# Substitutions in a minibinder against a Marinobacter sulfurtransferase

The starting design is a 67-residue minibinder that meets its target, a sulfurtransferase from Marinobacter, with its third and fourth helices and the loop between them.

Target sequence: MRQLLIAFFMIFGFSVHAFANDEALAITPQQTFDLVQTQPDQMLFVDVRDPIEIMFIGFTDVAQANIPFLLADRNRFLDDKQRFAMDKNPQFATQIEAALKAKSLNKDALIITMCRSGSSRGKPSADYLLSQGFTNVKYIDHGFQGSSAKEGEKAGMRIVNGWQNDGLPWSMKINPGKIYRSGQ

Starting design: RKELARRLVDLVRKGDDEELRRVIRENLGEENEKEAFSWLKEFVGSMPPDYKIQVESAERIVDVTLQ

Computed backbone of the complex, before any changes:
Amino acid sequence: MRQLLIAFFMIFGFSVHAFANDEALAITPQQTFDLVQTQPDQMLFVDVRDPIEIMFIGFTDVAQANIPFLLADRNRFLDDKQRFAMDKNPQFATQIEAALKAKSLNKDALIITMCRSGSSRGKPSADYLLSQGFTNVKYIDHGFQGSSAKEGEKAGMRIVNGWQNDGLPWSMKINPGKIYRSGQ
Amino acid sequence: RKELARRLVDLVRKGDDEELRRVIRENLGEENEKEAFSWLKEFVGSMPPDYKIQVESAERIVDVTLQ
Repeated sequence: MRQLLIAFFMIFGFSVHAFANDEALAITPQQTFDLVQTQPDQMLFVDVRDPIEIMFIGFTDVAQANIPFLLADRNRFLDDKQRFAMDKNPQFATQIEAALKAKSLNKDALIITMCRSGSSRGKPSADYLLSQGFTNVKYIDHGFQGSSAKEGEKAGMRIVNGWQNDGLPWSMKINPGKIYRSGQ
Repeated sequence: RKELARRLVDLVRKGDDEELRRVIRENLGEENEKEAFSWLKEFVGSMPPDYKIQVESAERIVDVTLQ
């Protein structure tokens, strides 16, 4: 698929963004770790999870900020889904831009978003930022926790891929200087 | 709180949802059952199989629920 899309793009012209499908925006946890270690001041690695789920699942201090793409609304429990409603953070792009400015970066800097699994908030947050004029956005493939094991004694546990399972630094220790605080 | 957290983790690991709901109601209040049950099943149940980490997660759920 990727090679075919690259070849098709080369045949029909010049838009690199025509190959920016789901796979082209994806970056691995290891690649992200290496970038943060080598060029931390030239990029923004942001955890886009709700701070409550970070508190329950864990955090990596390699992430440079926590700016939620979706926020849980604890006033609206969805009985059919057995979870709280998740609403878009209306300040997401503004807060990302402020984080870039605080690092003396502009909207052309590399931004890497990380959610829980990569699919529900990772890619959508990256797509959203691209629509808002940020020009170099990627998301972590499989996110922080990856996907559930389907069989065996570990069925239901998120142990398949993702930052947490790739041998990268994480813990239950939360950095209070990075965790998202609403209303500020 | 750690004692309750261990019991909650044990029930999540067993998959005993009815007993889990009952223990939540008795210790955290009926008004908190949906929230705490959802968090325990979704987050503690999905954690890597490390009992200490699962208990730490459950302790935080108890703490947030009782705020």

Binder helix 3 runs past the target's Phe77, Phe84 and Arg116. The loop rests near target Met157 and Gln164, and helix 4 lies against target Phe56 and Met172.

All structures and binding outcomes here are computed, not measured. Each variant is made from the best design so far, the incumbent, and compared with it. Substitutions are always in the binder.

## Glutamate 35 to valine

Glu35, in helix 3, forms a salt bridge with target Arg74 and lies against Phe84. With valine there, predicted affinity is higher, and this variant becomes the incumbent.

Val35 gives up the salt bridge but touches both target Phe77 and Phe84. A small hydrocarbon probably suits these aromatic rings better than a carboxylate, which is costly to shield from water.

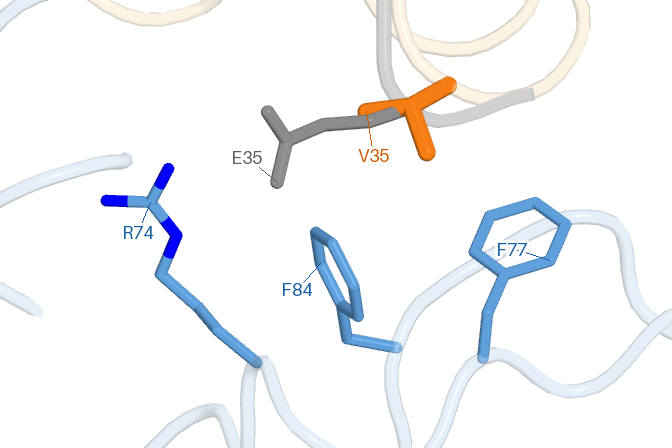
Glutamate 35 to valine near target Arg74, Phe77 and Phe84, with the old side chain gray, the new one orange and target residues blue. In every panel, a dashed line is a polar contact in that particular model; the text goes by what most predictions agree on, which may be fewer bonds.

## Arginine 60 to glutamate, isoleucine 61 to leucine

In helix 4, Arg60 hydrogen-bonds to the backbone of target Met55 and Met172 and packs against both and Phe56. Ile61 also touches Phe56. The variant is expected to be a much weaker binder.

Both new residues reach target Phe56, but the hydrogen bonds vanish. Glutamate cannot donate to backbone carbonyls, a likely cost, though leucine may contribute.

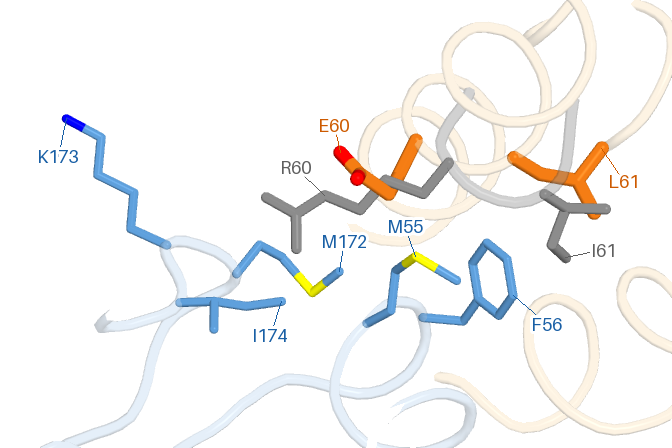
Arginine 60 to glutamate and isoleucine 61 to leucine, near target Met55, Phe56 and Met172.

## Arginine 60 to proline, isoleucine 61 to leucine

The same two residues, which flank target Phe56, change again. Predicted affinity falls steeply.

Pro60 touches only target Met55, loses the hydrogen bonds and may distort the helix. Since both variants carry Leu61, neither isolates the loss of arginine.

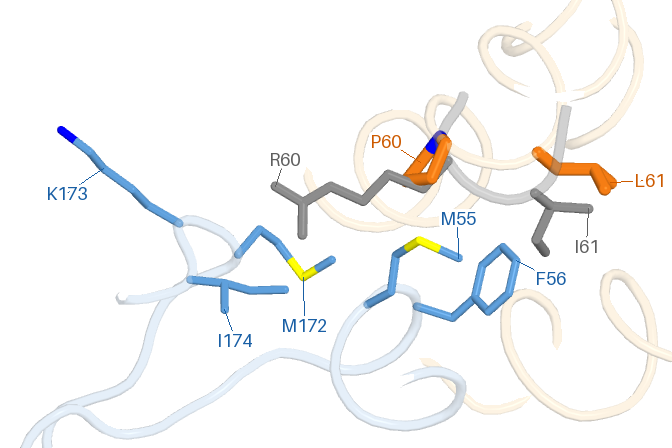
Arginine 60 to proline and isoleucine 61 to leucine, beside target Met55, Phe56 and Met172.

## Serine 38 to asparagine, tryptophan 39 to valine

In helix 3, Ser38 hydrogen-bonds to the backbone of target Gln82, while Trp39 spans Phe56 and Phe84. The pair is predicted to destabilize the complex severely.

Asn38 still bonds to target Gln82, but Val39 touches only Phe56. Valine is plausibly too small to bridge the two rings.

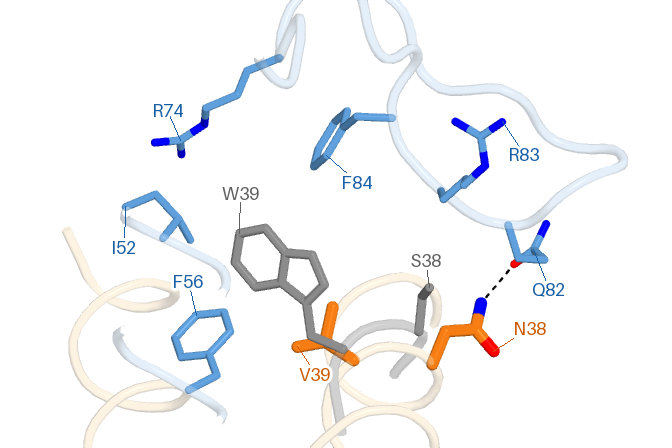
Serine 38 to asparagine and tryptophan 39 to valine, with target Phe56, Gln82 and Phe84.

## Lysine 34 to glycine, phenylalanine 43 to leucine

Lys34 lies along target Phe77 and pairs with Asp79. Farther down helix 3, Phe43 nestles against target Phe56, Ile57 and Arg116. Predicted affinity is far lower.

Gly34 loses both partners, and Leu43 no longer reaches target Arg116. Either loss could matter, as could glycine's tendency to loosen helices.

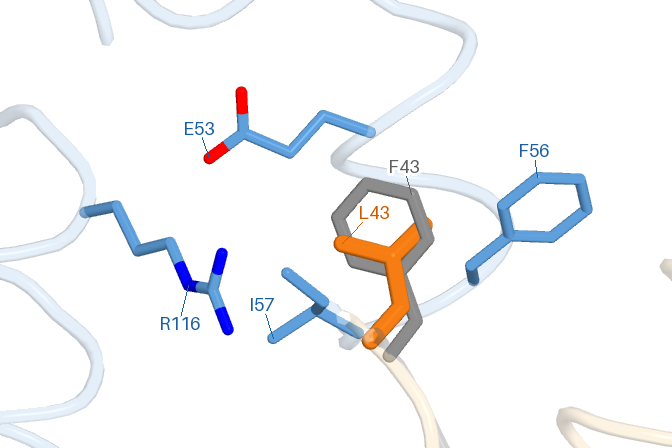
Phenylalanine 43 to leucine among target Glu53, Phe56, Ile57 and Arg116.

## Phenylalanine 43 to tyrosine

This time the ring facing target Phe56, Ile57 and Arg116 gains a hydroxyl. Predicted affinity is essentially unchanged, and the incumbent stays.

Tyr43 keeps those contacts and adds target Glu53. The site seems to accommodate the hydroxyl without rewarding it.

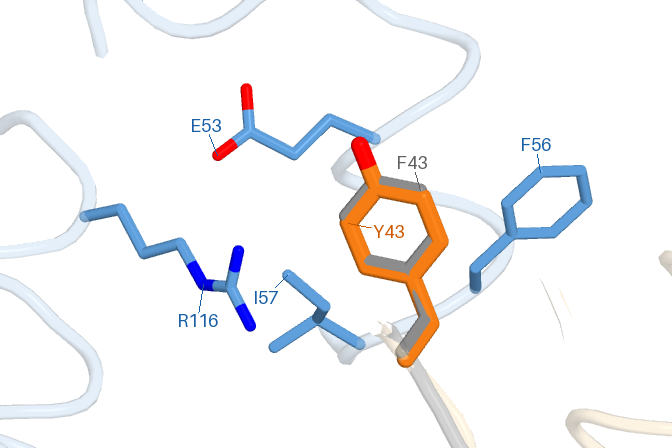
Phenylalanine 43 to tyrosine among target Glu53, Phe56, Ile57 and Arg116.

## Proline 49 to arginine

Pro49, in the loop, rests on target Lys154 and Met157. The arginine variant is expected to be a weaker binder.

Only the contact with target Met157 survives. Proline's compact, rigid ring may hold the loop in a shape that reaches both residues.

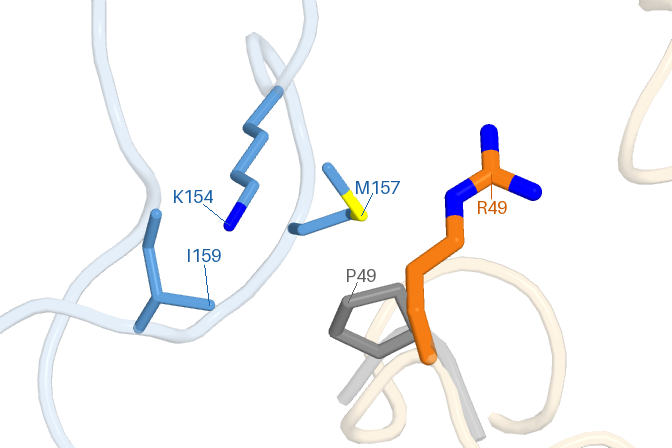
Proline 49 to arginine near target Lys154, Met157 and Ile159.

## Glutamate 42 to arginine, phenylalanine 43 to glycine

Glu42 engages target Arg116 through a salt bridge and a backbone hydrogen bond, next to where Phe43 meets Phe56, Ile57 and Arg116. Together the substitutions are predicted to destabilize the complex greatly.

Arg42 keeps the backbone bond but brings positive charge near target Arg116, which Gly43 only grazes. Repulsion and lost packing probably both count.

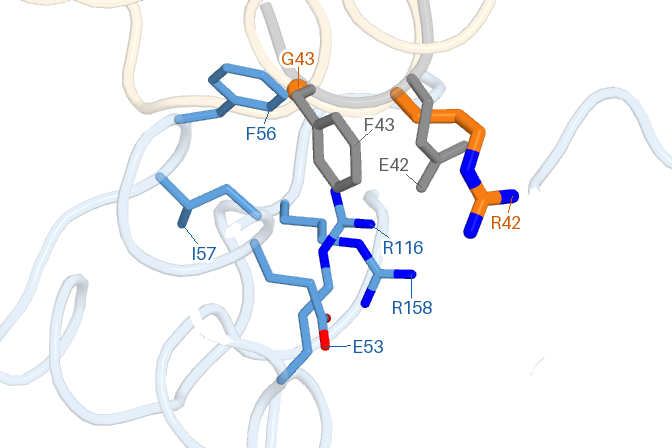
Glutamate 42 to arginine and phenylalanine 43 to glycine, by target Phe56, Ile57 and Arg116.

## Serine 46 to alanine, glutamate 56 to aspartate

Ser46, at the end of helix 3, hydrogen-bonds to target Arg116 and Gln145 and, backbone to backbone, to Arg158. Binder Glu56 leans on target Met172. Predicted affinity drops sharply.

The binder shifts, leaving Ala46 only brushing its former partners and Asp56 without a steady contact. Which substitution drives the movement is unclear.

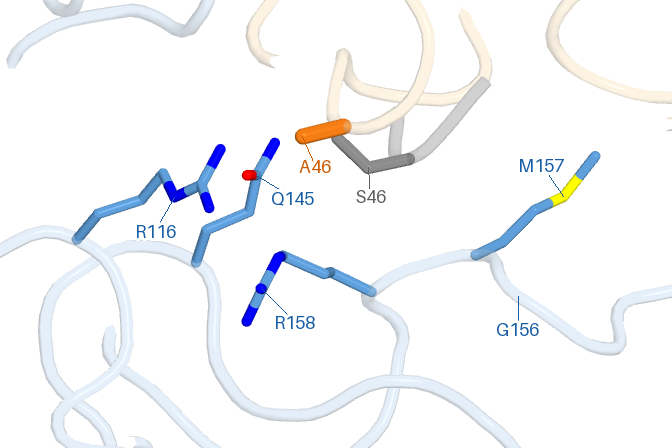
Serine 46 to alanine beside target Arg116, Gln145 and Arg158.

## Proline 48 to valine, proline 49 to leucine

These loop prolines touch the target at Gln164 (Pro48) and at Lys154 and Met157 (Pro49). A much weaker binder is expected from replacing both.

Val48 contacts target Ile159 instead, and Leu49 retains only Met157. Removing both rings may leave the loop too flexible.

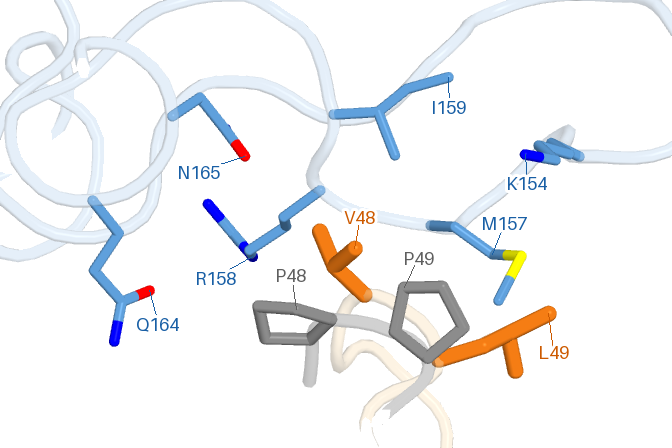
Proline 48 to valine and proline 49 to leucine, near target Lys154, Met157, Ile159 and Gln164.

## Tryptophan 39 to leucine, arginine 60 to phenylalanine

Trp39 bridges target Phe56 and Phe84, while Arg60 bonds to the backbone of target Met55 and Met172. Predicted affinity is far lower.

The binder has no reliable modelled placement, so new contacts cannot be read. Shrinking one side chain and removing the other's hydrogen-bond donors may weaken the grip of both helices.

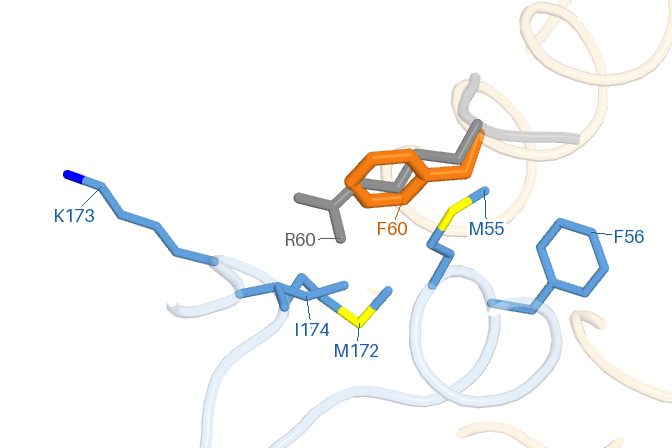
Arginine 60 to phenylalanine, with target Met55, Phe56 and Met172.

## Proline 49 to isoleucine

Here a branched hydrocarbon replaces the ring resting on target Lys154 and Met157. The substitution is predicted to destabilize the complex.

Ile49 keeps only target Met157, and binder Ser46 loses its bond to target Gln145. With both charged and nonpolar replacements faring worse, proline's shape looks like the useful feature.

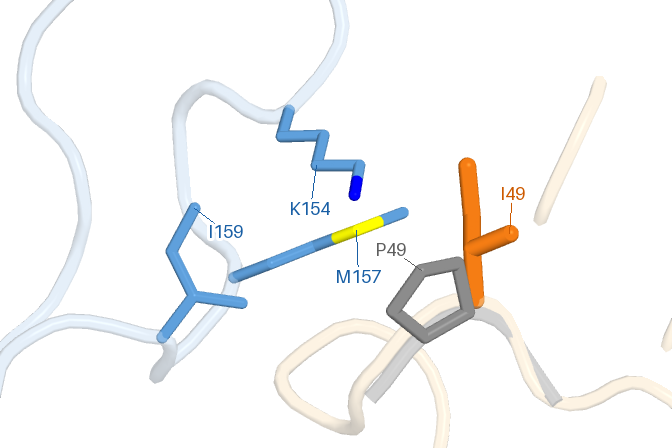
Proline 49 to isoleucine near target Lys154, Met157 and Ile159.

## Phenylalanine 43 to alanine, isoleucine 53 to valine

Phe43 sits against target Phe56, Ile57 and Arg116, and binder Ile53, in helix 4, against target Trp170 and Met172. This variant is expected to be a far weaker binder.

Val53 preserves both contacts, whereas Ala43 scarcely reaches target Phe56 and Ile57. The missing ring is the likelier cause.

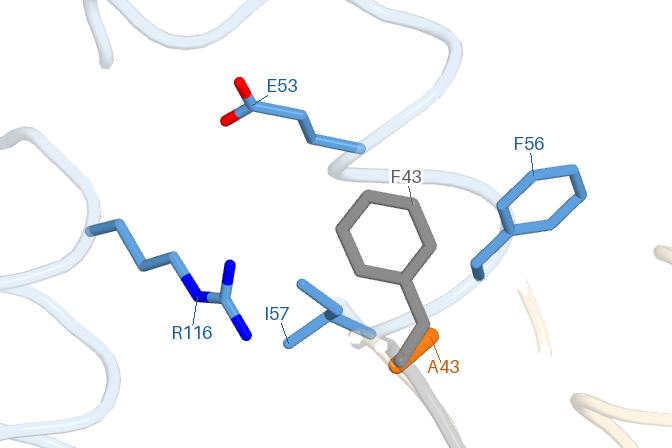
Phenylalanine 43 to alanine among target Glu53, Phe56, Ile57 and Arg116.

## Lysine 34 to leucine, glutamate 56 to isoleucine

Lys34 contacts target Phe77 and Asp79, and binder Glu56 contacts target Met172. With both made nonpolar, predicted affinity is lower.

Leu34 and Ile56 keep the packing, but the salt bridge to target Asp79 is gone, which may explain the decline.

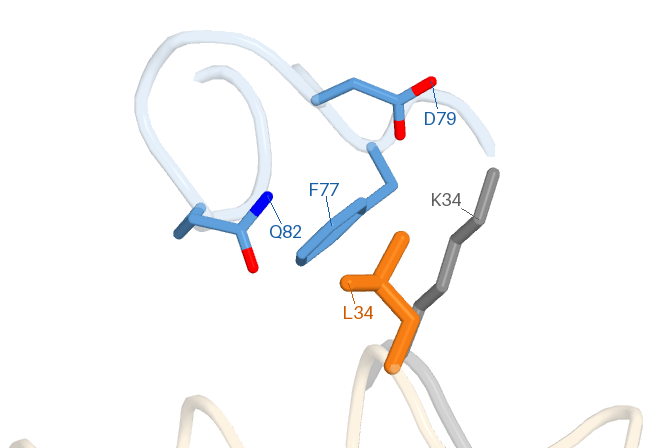
Lysine 34 to leucine beside target Phe77, Asp79 and Gln82.

## Valine 35 to alanine, glutamate 42 to leucine

Val35 touches target Phe77 and Phe84, and Glu42 pairs with target Arg116. The substitutions are predicted to destabilize the complex substantially.

Ala35 falls short of target Phe77, and Leu42 keeps the backbone bond to Arg116 but cannot form the salt bridge. Both losses probably contribute.

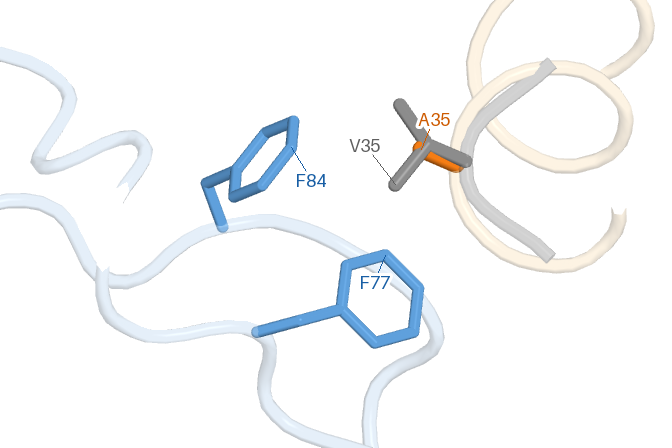
Valine 35 to alanine next to target Phe77 and Phe84.

## Isoleucine 61 to valine, valine 64 to phenylalanine

Ile61 and Val64, late in helix 4, each touch only target Phe56. The variant is expected to be a stronger binder and becomes the incumbent, retaining Val35.

Val61 keeps its contact, while Phe64 spreads across target Ile52, Met55, Phe56 and Arg74. The ring plausibly covers surface that valine could not reach, although neither substitution is tried alone.

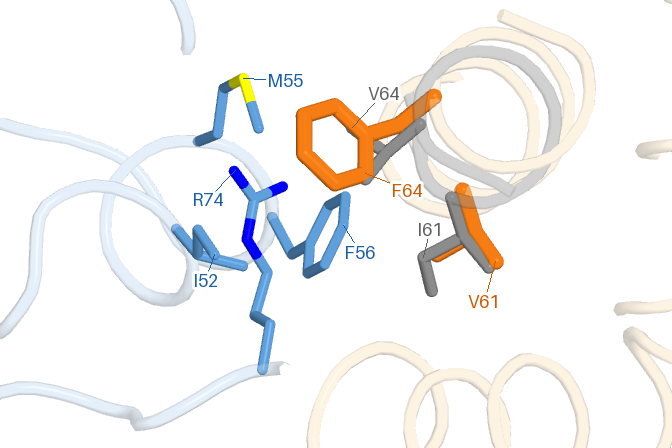
Isoleucine 61 to valine and valine 64 to phenylalanine, against target Ile52, Met55, Phe56 and Arg74.

## Isoleucine 53 to histidine

Binder Ile53 packs against target Trp170 and Met172. Histidine there gives lower predicted affinity.

His53 touches the same residues, but binder Ser46 loses its bonds to target Gln145, and binder Met47 moves from target Ile57 to Met172. A polar ring may suit this nonpolar patch poorly and disturb the neighboring loop.

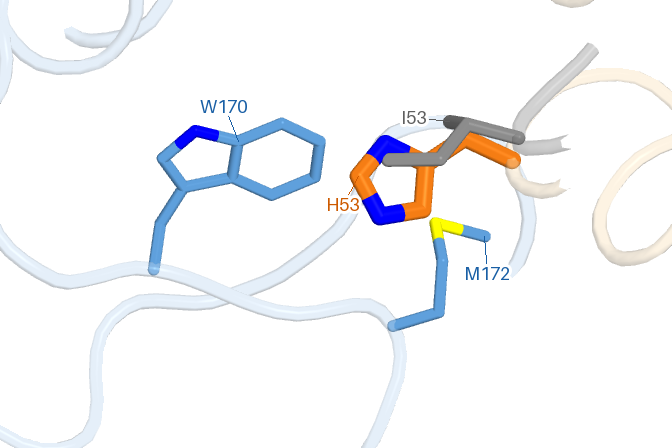
Isoleucine 53 to histidine against target Trp170 and Met172.

## Phenylalanine 43 to tyrosine, serine 46 to glycine

In the incumbent, Phe43 touches target Glu53, Phe56, Ile57 and Arg116, while Ser46 bonds to Arg116, Gln145 and Arg158. Predicted affinity stays about the same, so neither substitution is kept.

Tyr43 preserves the ring's contacts. Gly46 loses the side-chain bonds but keeps backbone bonds to target Gln145 and Arg158, suggesting that serine's hydroxyl is dispensable, at least alongside tyrosine.

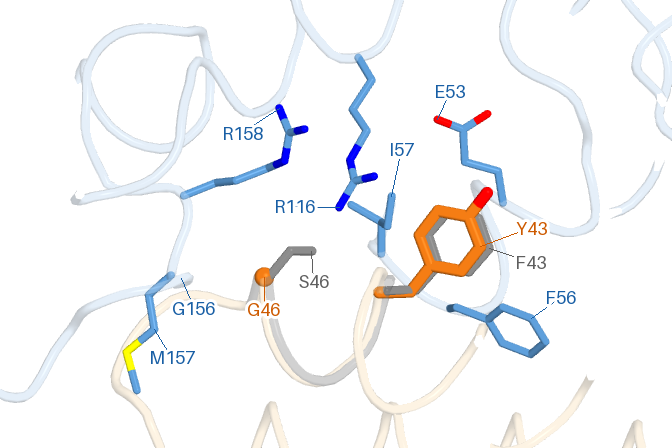
Phenylalanine 43 to tyrosine and serine 46 to glycine, near target Phe56, Arg116 and Arg158.

## What this target wants

The best design overall carries glutamate 35 to valine, isoleucine 61 to valine and valine 64 to phenylalanine. Its interface is confidently modelled, and it is expected to be a stronger binder than the starting design.

Final design: RKELARRLVDLVRKGDDEELRRVIRENLGEENEKVAFSWLKEFVGSMPPDYKIQVESAERVVDFTLQ

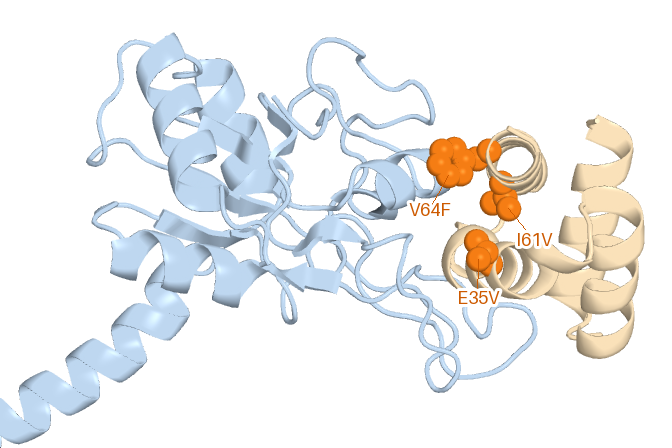
The final complex, with the target pale blue, the binder pale orange and the changed side chains as orange spheres.

The predictions favor aromatic cover around target Phe56: tryptophan at binder position 39, phenylalanine or tyrosine at 43, and phenylalanine at 64 alongside Val61. Aliphatic side chains suit position 35, against target Phe77 and Phe84, and position 53, against target Trp170 and Met172.

They also favor keeping binder Lys34 opposite target Asp79, Glu42 opposite target Arg116, and Arg60 bonded to the target backbone, though all three were changed only in pairs. Proline is preferred at 49, and position 46 seems to need its backbone hydrogen bonds more than its side chain.

The changes to avoid, going by these predictions, are shrinking the aromatics at 39 and 43, putting positive charge at 42, making position 53 polar and replacing the loop prolines.